User: The target is the transcriptional regulator MraZ from unclassified Elusimicrobiota: MYYSGIYYHSLDKKNRFFLPSKLRKSKARFVFTTPVVDKCIYLYPDDEWKKILLKFDNLQLKDKSQERAFKRIFLSSAEDAQVDPQGRLLIPKKLISEAKIDKKDSPADKKIVIVGIGNRLEIWSEKHWKQYLLKAKKISYKVAQELEI

The starting minibinder is: GKREEEIAALEILILRIQPHIALLKWGAEGMKKENPEMYKIQKDVLEFDIELAEEELEKQQKRLKKAKQ

In silico complex, binder last:
Amino acid sequence: MYYSGIYYHSLDKKNRFFLPSKLRKSKARFVFTTPVVDKCIYLYPDDEWKKILLKFDNLQLKDKSQERAFKRIFLSSAEDAQVDPQGRLLIPKKLISEAKIDKKDSPADKKIVIVGIGNRLEIWSEKHWKQYLLKAKKISYKVAQELEI
Amino acid sequence: GKREEEIAALEILILRIQPHIALLKWGAEGMKKENPEMYKIQKDVLEFDIELAEEELEKQQKRLKKAKQ
Repeated sequence: MYYSGIYYHSLDKKNRFFLPSKLRKSKARFVFTTPVVDKCIYLYPDDEWKKILLKFDNLQLKDKSQERAFKRIFLSSAEDAQVDPQGRLLIPKKLISEAKIDKKDSPADKKIVIVGIGNRLEIWSEKHWKQYLLKAKKISYKVAQELEI
Repeated sequence: GKREEEIAALEILILRIQPHIALLKWGAEGMKKENPEMYKIQKDVLEFDIELAEEELEKQQKRLKKAKQ
């Protein structure tokens, strides 16, 4: 299943959010991970995560020490999640901290943006989502200039 | 010391960025094969995400070089 769209939500005091019903139809299990490079959280449906794990299992690098480190670091960054009976997902505190979602920039009702892109959902603070969009506009403009269009 | 701790932190950060870049590229490749129409709609965003991650990797690699000097 491939995702699209932007959804505006809030985390409750326990760092839970309602997954939009359209996005959880046939899926009850997800995997959280963090991209490290962006201040967001990735959310993969379990079947998509299994495809990713197969690609990592088949990865072969010339330097086997680097290959082992790559696989070990990748696997340790992932956390299983399950939708509760009320349709909510709990985001682990570690990932909230790494993504800087609980910063005091939005102290009332931790406002989040859920973004569907490709094979994943992304969870951003509203502030970091705006910063990402500003940076994305600059890159798109630079690429267009280099292509002379 | 603080210098050795900074170097170790940067090395771990770089090791976390590299799998992330692979994740993004494999996701885009898979989408291109399995749903080319959706890929055409999302291509610019998918490529931008990869470019940002590659830019961040280069930034951290430069910081690591400087810290080791």

Where do they meet?

Reply: The binder's first helix lies against a largely hydrophobic target surface that includes Val36, Val37, Tyr42, Phe56, Phe70, Ile73 and Phe74, and its far end reaches target Tyr2. The second helix meets target Ile117, Tyr132 and Ile139. Every structure and outcome here is computed, and none is measured.

User: What does mutating proline 19 to isoleucine do in the binder's first helix?

Reply: Predicted affinity is about unchanged. Ile19 keeps proline's contacts with target Phe70 and Phe74 but trades Phe56 for Ile73, apparently an even exchange. The starting design remains the baseline.

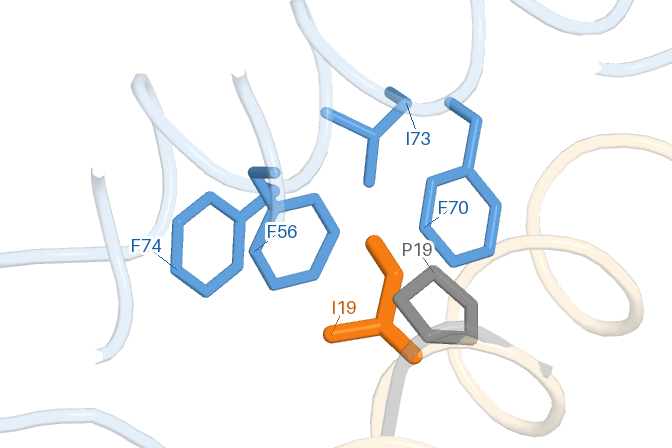
Proline 19 (gray) to isoleucine (orange), with target Phe56, Phe70, Ile73 and Phe74 in blue. Here and below, any dashes link polar atoms that lie close in one sampled model; the description keeps to bonds found in a majority of the models.

User: And aspartate 44 to alanine, in the second helix?

Reply: This candidate comes out ahead in the prediction and becomes the baseline. Neither side chain touches the target steadily, so contacts don't explain the gain. Alanine's stronger preference for helices may contribute.

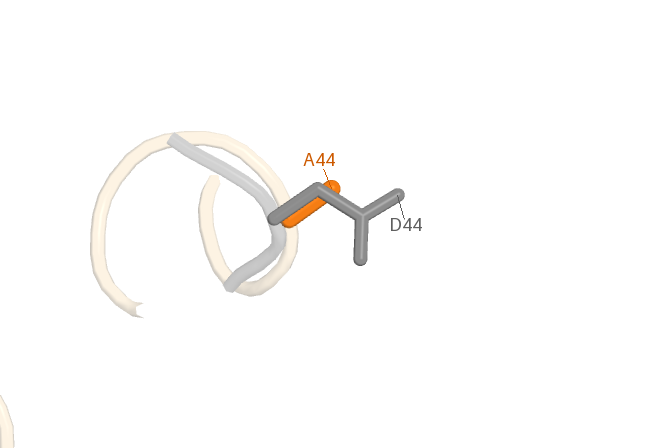
Aspartate 44 to alanine, with no target residue near enough to draw.

User: What about methionine 38 to leucine, early in that helix?

Reply: Predicted affinity rises, and Leu38 is carried forward. Both residues rest against target Tyr2. Leucine is less flexible, so it may cover the aromatic ring at a smaller cost in lost motion.

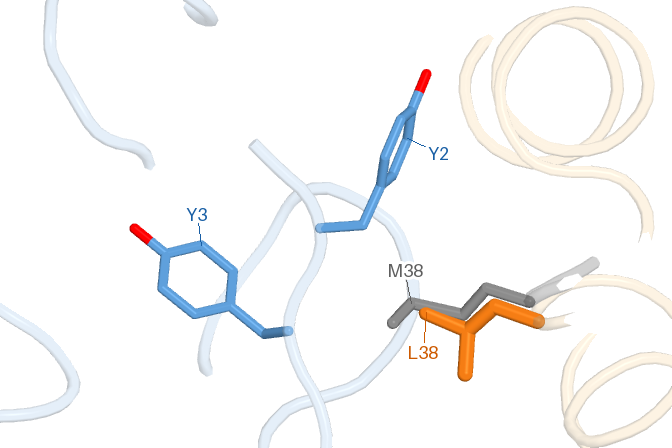
Methionine 38 to leucine, beside target Tyr2 and Tyr3.

User: Suppose leucine 24 to glutamine comes with leucine 46 to valine.

Reply: The predicted effect is strongly negative, so both leucines stay. Gln24 replaces a nonpolar contact with target Tyr42 by a hydrogen bond, while the shorter Val46 still reaches target Ile117. Binder Asp49 loses its salt bridge to target Arg120, and binder Asn35 leaves target Tyr2. Poorer hydrophobic burial is plausible, but either mutation could be responsible.

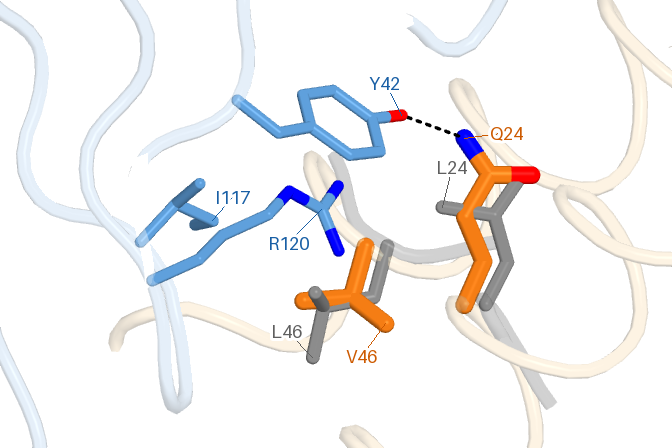
Leucine 24 to glutamine and leucine 46 to valine, with target Tyr42, Ile117 and Arg120.

User: How does arginine 16 to serine fare, in the first helix?

Reply: It is predicted to be harmless, though it isn't adopted. Arginine touches target Val36 and Ile73 and forms a salt bridge with Glu98, whereas serine keeps only Val36. That suggests the salt bridge contributes little overall.

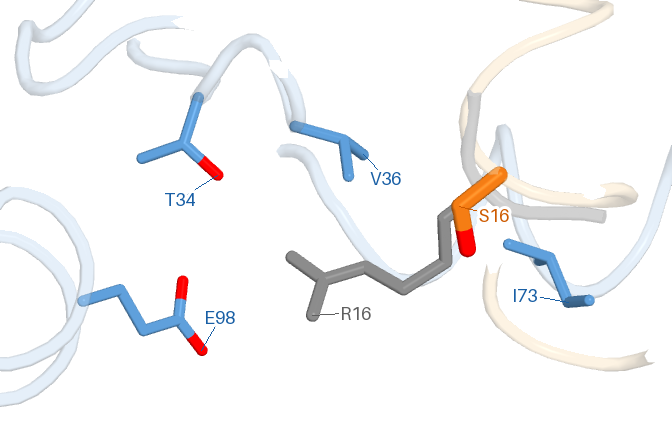
Arginine 16 to serine, with target Val36, Ile73 and Glu98.

User: What about leucine 15 to tryptophan with glutamine 42 to glycine?

Reply: Predicted affinity falls sharply, and the baseline stands. Leu15 normally touches target Ile73, and Gln42 hydrogen-bonds to the backbone of target Tyr3 and Gly118, but this candidate cannot be placed reliably. Tryptophan may be too bulky, or glycine may cost those bonds and loosen the second helix.

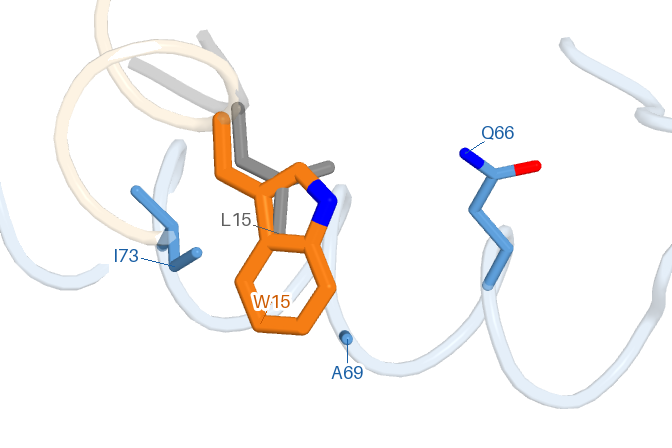
Leucine 15 to tryptophan, near target Gln66, Ala69 and Ile73.

User: And proline 19 to valine?

Reply: It comes out behind in the prediction, so proline stays. Like isoleucine, valine meets target Phe70, Ile73 and Phe74 and gives up Phe56, but being smaller it may fill the space less well. Farther off, binder Val45 and Leu46 lose touch with target Ile117.

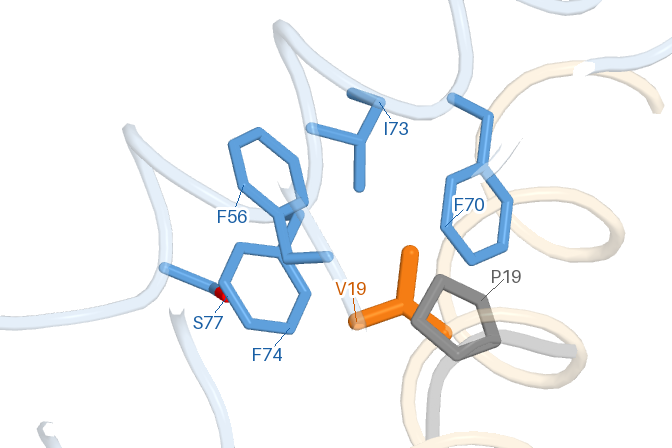
Proline 19 to valine, among target Phe56, Phe70, Ile73 and Phe74.

User: What happens with isoleucine 17 to leucine?

Reply: Predicted affinity decreases, and the mutation is dropped. The side chain moves from target Val37 to Val36, while binder Arg16 loses target Ile73 and binder Gly30 loses its backbone hydrogen bond to target Tyr2. The different branching may shift how the whole first helix sits.

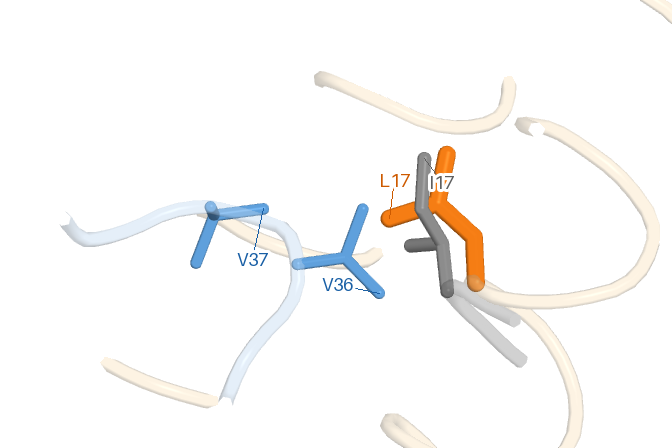
Isoleucine 17 to leucine, beside target Val36 and Val37.

User: How about isoleucine 17 to asparagine plus leucine 24 to tyrosine?

Reply: The pair is predicted to be very harmful and is discarded. The original residues lie against target Val37 and Tyr42, respectively, and the candidate has no dependable modelled position. A polar amide beside valine or a crowded ring beside tyrosine could each be the cause.

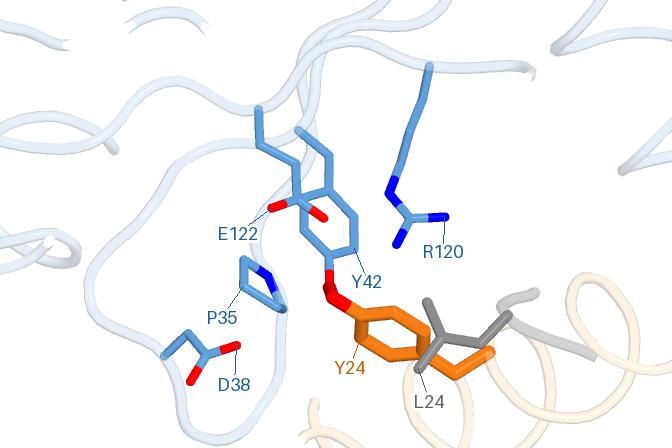
Leucine 24 to tyrosine, with target Pro35, Asp38, Tyr42, Arg120 and Glu122.

User: And leucine 23 to methionine with alanine 53 to asparagine?

Reply: The prediction is about level, leaving the baseline as it is. Met23 adds target Tyr44 and Phe56 to leucine's Ile52 and Phe74, and Asn53 leans on target Val37, which alanine only grazes. The added contact may be offset by the cost of ordering methionine or burying an amide.

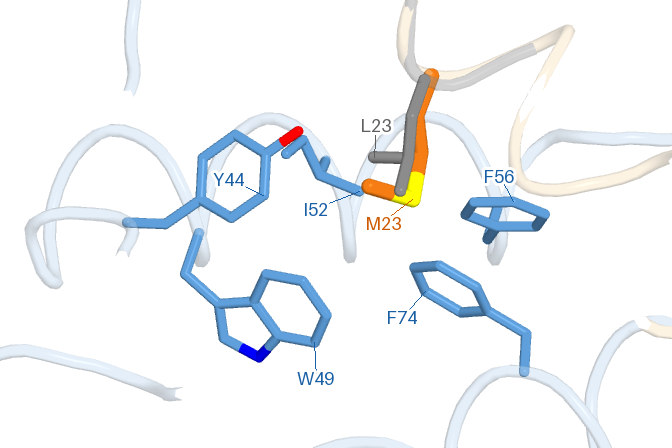
Leucine 23 to methionine, among target Tyr44, Trp49, Ile52, Phe56 and Phe74.

User: What about glutamate 34 to histidine with leucine 38 to methionine?

Reply: This candidate comes out far behind in the prediction and is set aside. Both baseline residues touch target Tyr2, with Glu34 also hydrogen-bonding to it, and the new arrangement is too uncertain to describe. Restoring methionine undoes an earlier gain, so histidine can't take all the blame.

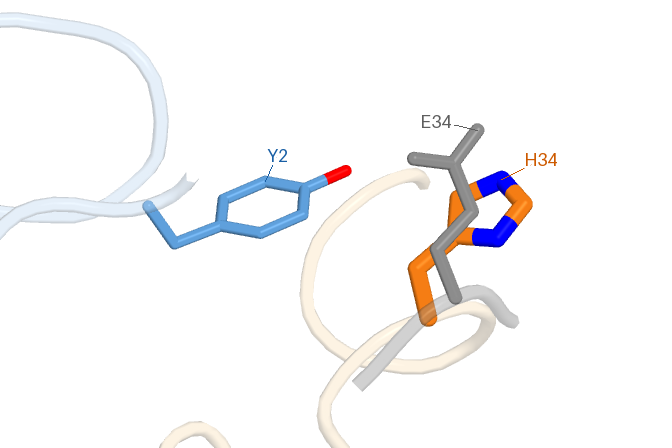
Glutamate 34 to histidine, beside target Tyr2.

User: Suppose arginine 16 to lysine is paired with alanine 53 to phenylalanine.

Reply: The predicted effect is negative, and neither is kept. Lys16 retains target Val36 and Ile73 but lacks the bridge to Glu98, while Phe53 spreads over target Pro35, Val37 and Asp38. Serine loses that bridge harmlessly, which casts suspicion on the large ring, though the pair doesn't isolate it.

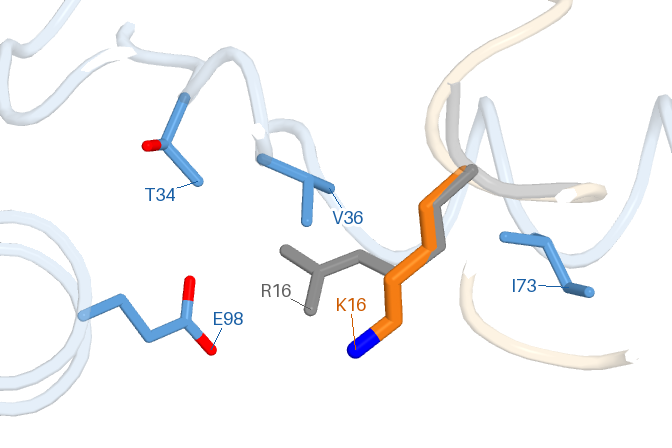
Arginine 16 to lysine, with target Val36, Ile73 and Glu98.

User: And arginine 16 to methionine with glycine 30 to methionine?

Reply: Predicted affinity decreases steeply, so the baseline holds. Met16 keeps target Val36 and Ile73 without the salt bridge, and Met30 preserves the backbone hydrogen bond to target Tyr2. Binder Trp26 trades target Phe56 for Lys51, but these modest changes don't explain so large a loss.

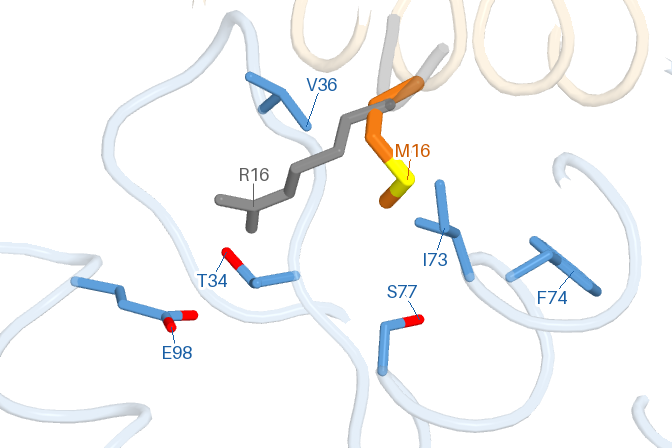
Arginine 16 to methionine, with target Val36, Ile73, Phe74 and Glu98.

User: What do histidine 20 to asparagine and methionine 31 to threonine do together?

Reply: They are predicted to be helpful, and both join the baseline. His20 lies against target Pro35, Val37 and Tyr42, whereas Asn20 keeps Pro35 and hydrogen-bonds to Tyr42. Thr31 retains methionine's contacts with target Tyr2 and Gly118, and binder Val45 gains a backbone hydrogen bond to target Glu146. A compact amide may suit the tyrosine's hydroxyl, but the credit belongs to the pair.

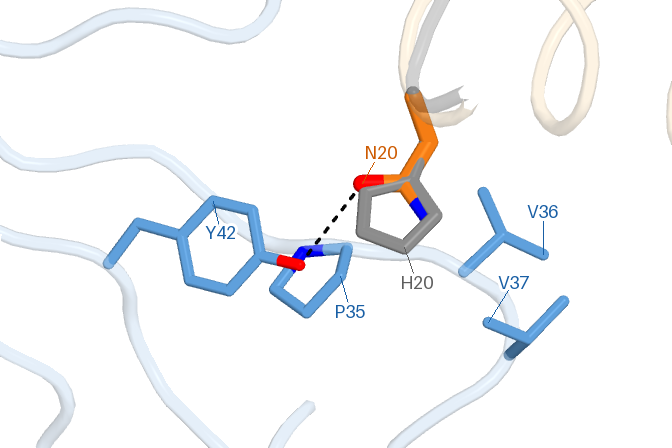
Histidine 20 to asparagine, with target Pro35, Val36, Val37 and Tyr42.

User: How does leucine 46 to methionine fare?

Reply: Predicted affinity falls a long way, and leucine stays. Methionine still touches target Ile117, but binder Ala44 loses target Lys142, and binder Val45 loses target Val143 and the bond to Glu146. Leucine's shape may position the second helix for those neighboring contacts.

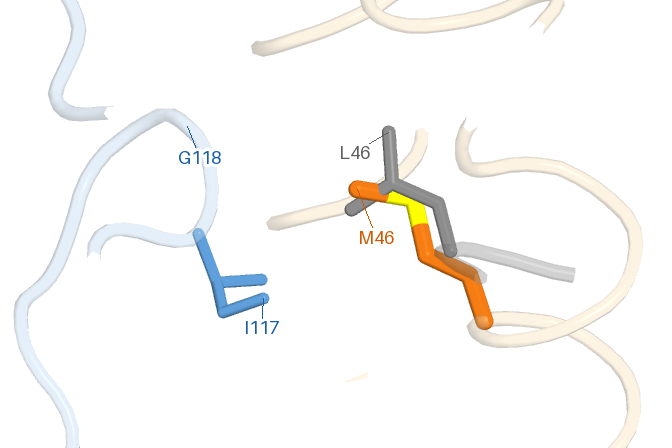
Leucine 46 to methionine, beside target Ile117 and Gly118.

User: What about leucine 13 to glutamine with leucine 15 to arginine?

Reply: The predicted effect is severely negative, so neither carries forward. Leu13 only brushes target Val36, while Leu15 rests on target Ile73, and the candidate finds no trustworthy placement. A charge beside that nonpolar surface may be costly, although glutamine could also contribute.

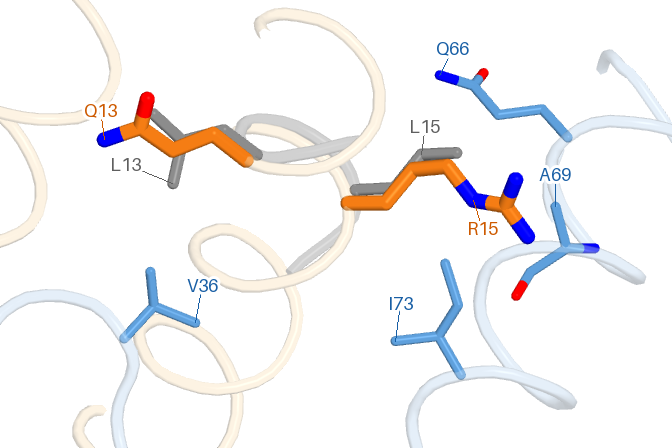
Leucine 13 to glutamine and leucine 15 to arginine, laid onto the baseline's pose near target Val36, Gln66, Ala69 and Ile73.

User: And glutamate 34 to glycine?

Reply: It is predicted to be highly harmful, and glutamate stays. Glycine removes the side chain that touches and hydrogen-bonds to target Tyr2, and the binder's position becomes uncertain. This single mutation shows that the position matters in the prediction, perhaps through that contact or by steadying the end of the first helix.

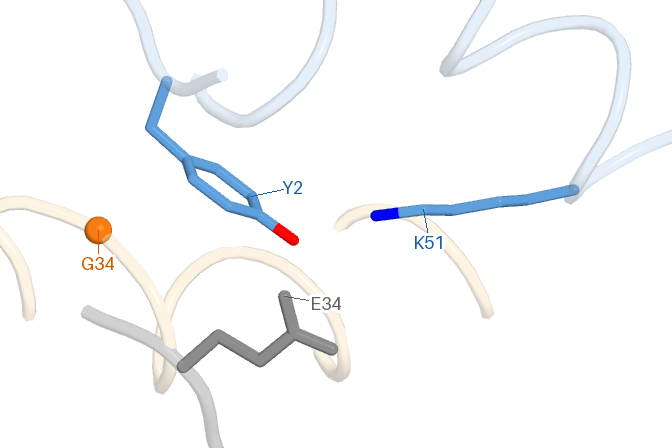
Glutamate 34 to glycine, laid onto the baseline's pose near target Tyr2 and Lys51.

User: How about glycine 30 to glutamine with glutamate 56 to alanine?

Reply: Predicted affinity holds roughly steady, and the baseline is unchanged. Gln30 keeps the backbone bond to target Tyr2 and also nestles against it, while Ala56 touches target Val37 as glutamate does. Both positions seem to allow some change, unless the effects cancel.

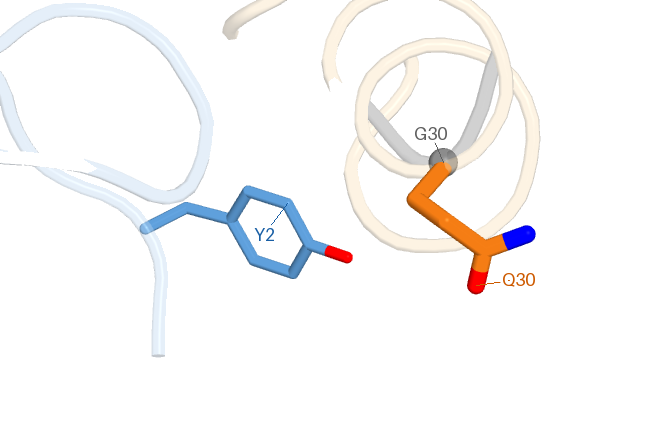
Glycine 30 to glutamine, beside target Tyr2.

User: What does proline 19 to isoleucine do on the present baseline?

Reply: Predicted affinity increases, and Ile19 is kept. It again trades target Phe56 for Ile73 while holding Phe70 and Phe74, but now binder Asn20 gains hydrogen bonds to the backbone of target Val36 and Val37. Replacing proline may let the helix present asparagine better. That would fit the neutral result beside binder His20, though the two backgrounds also differ elsewhere.

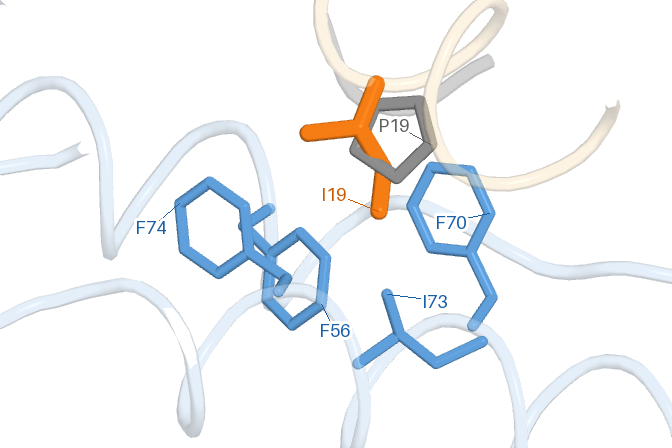
Proline 19 to isoleucine, among target Phe56, Phe70, Ile73 and Phe74.

User: Which design is best overall?

Reply: That last candidate, which carries Ile19, Asn20, Thr31, Leu38 and Ala44. It comes out far ahead of the start in the prediction, with a confidently modelled interface.

Its sequence is: GKREEEIAALEILILRIQINIALLKWGAEGTKKENPELYKIQKAVLEFDIELAEEELEKQQKRLKKAKQ

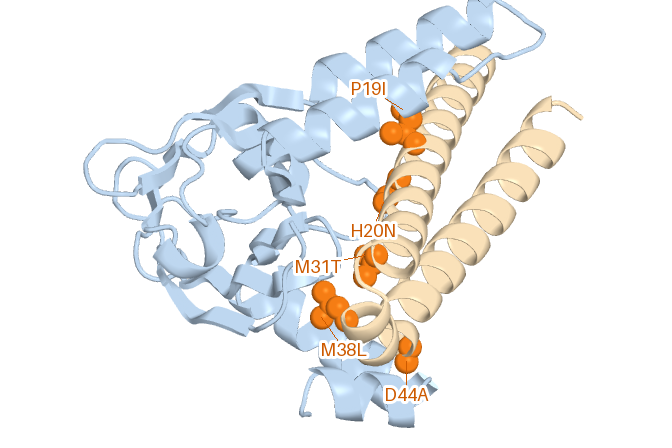
The final complex, with the target pale blue, the binder pale orange and the side chains that differ from the start as orange spheres.

User: What does this target want from a binder?

Reply: On the binder's first helix, the predictions favor a hydrophobic face: Leu15 and Ile19 against target Phe70 and Ile73, Ile17 against target Val36 and Val37, and Leu23 and Trp26 around target Ile52. Within that face they favor a small amide, Asn20, bonding to target Tyr42 and the nearby backbone. Binder Thr31, Glu34 and Leu38 gather around target Tyr2.

On the second helix, they favor Gln42 for bonds to the target's backbone, a small Ala44, and Leu46 against target Ile117. Binder Phe48 supplies an aromatic contact with target Tyr132 and Ile139, though no mutation tests it.

The predictions disfavor glycine at binder position 34, valine at 19, and even the conservative choices of leucine at 17 and methionine at 46. Polar or bulky replacements at 15 and 24 also look risky, on the evidence of paired mutations only. Overall, they favor side chains whose shape suits both the target and their own neighbors over those that simply add contacts.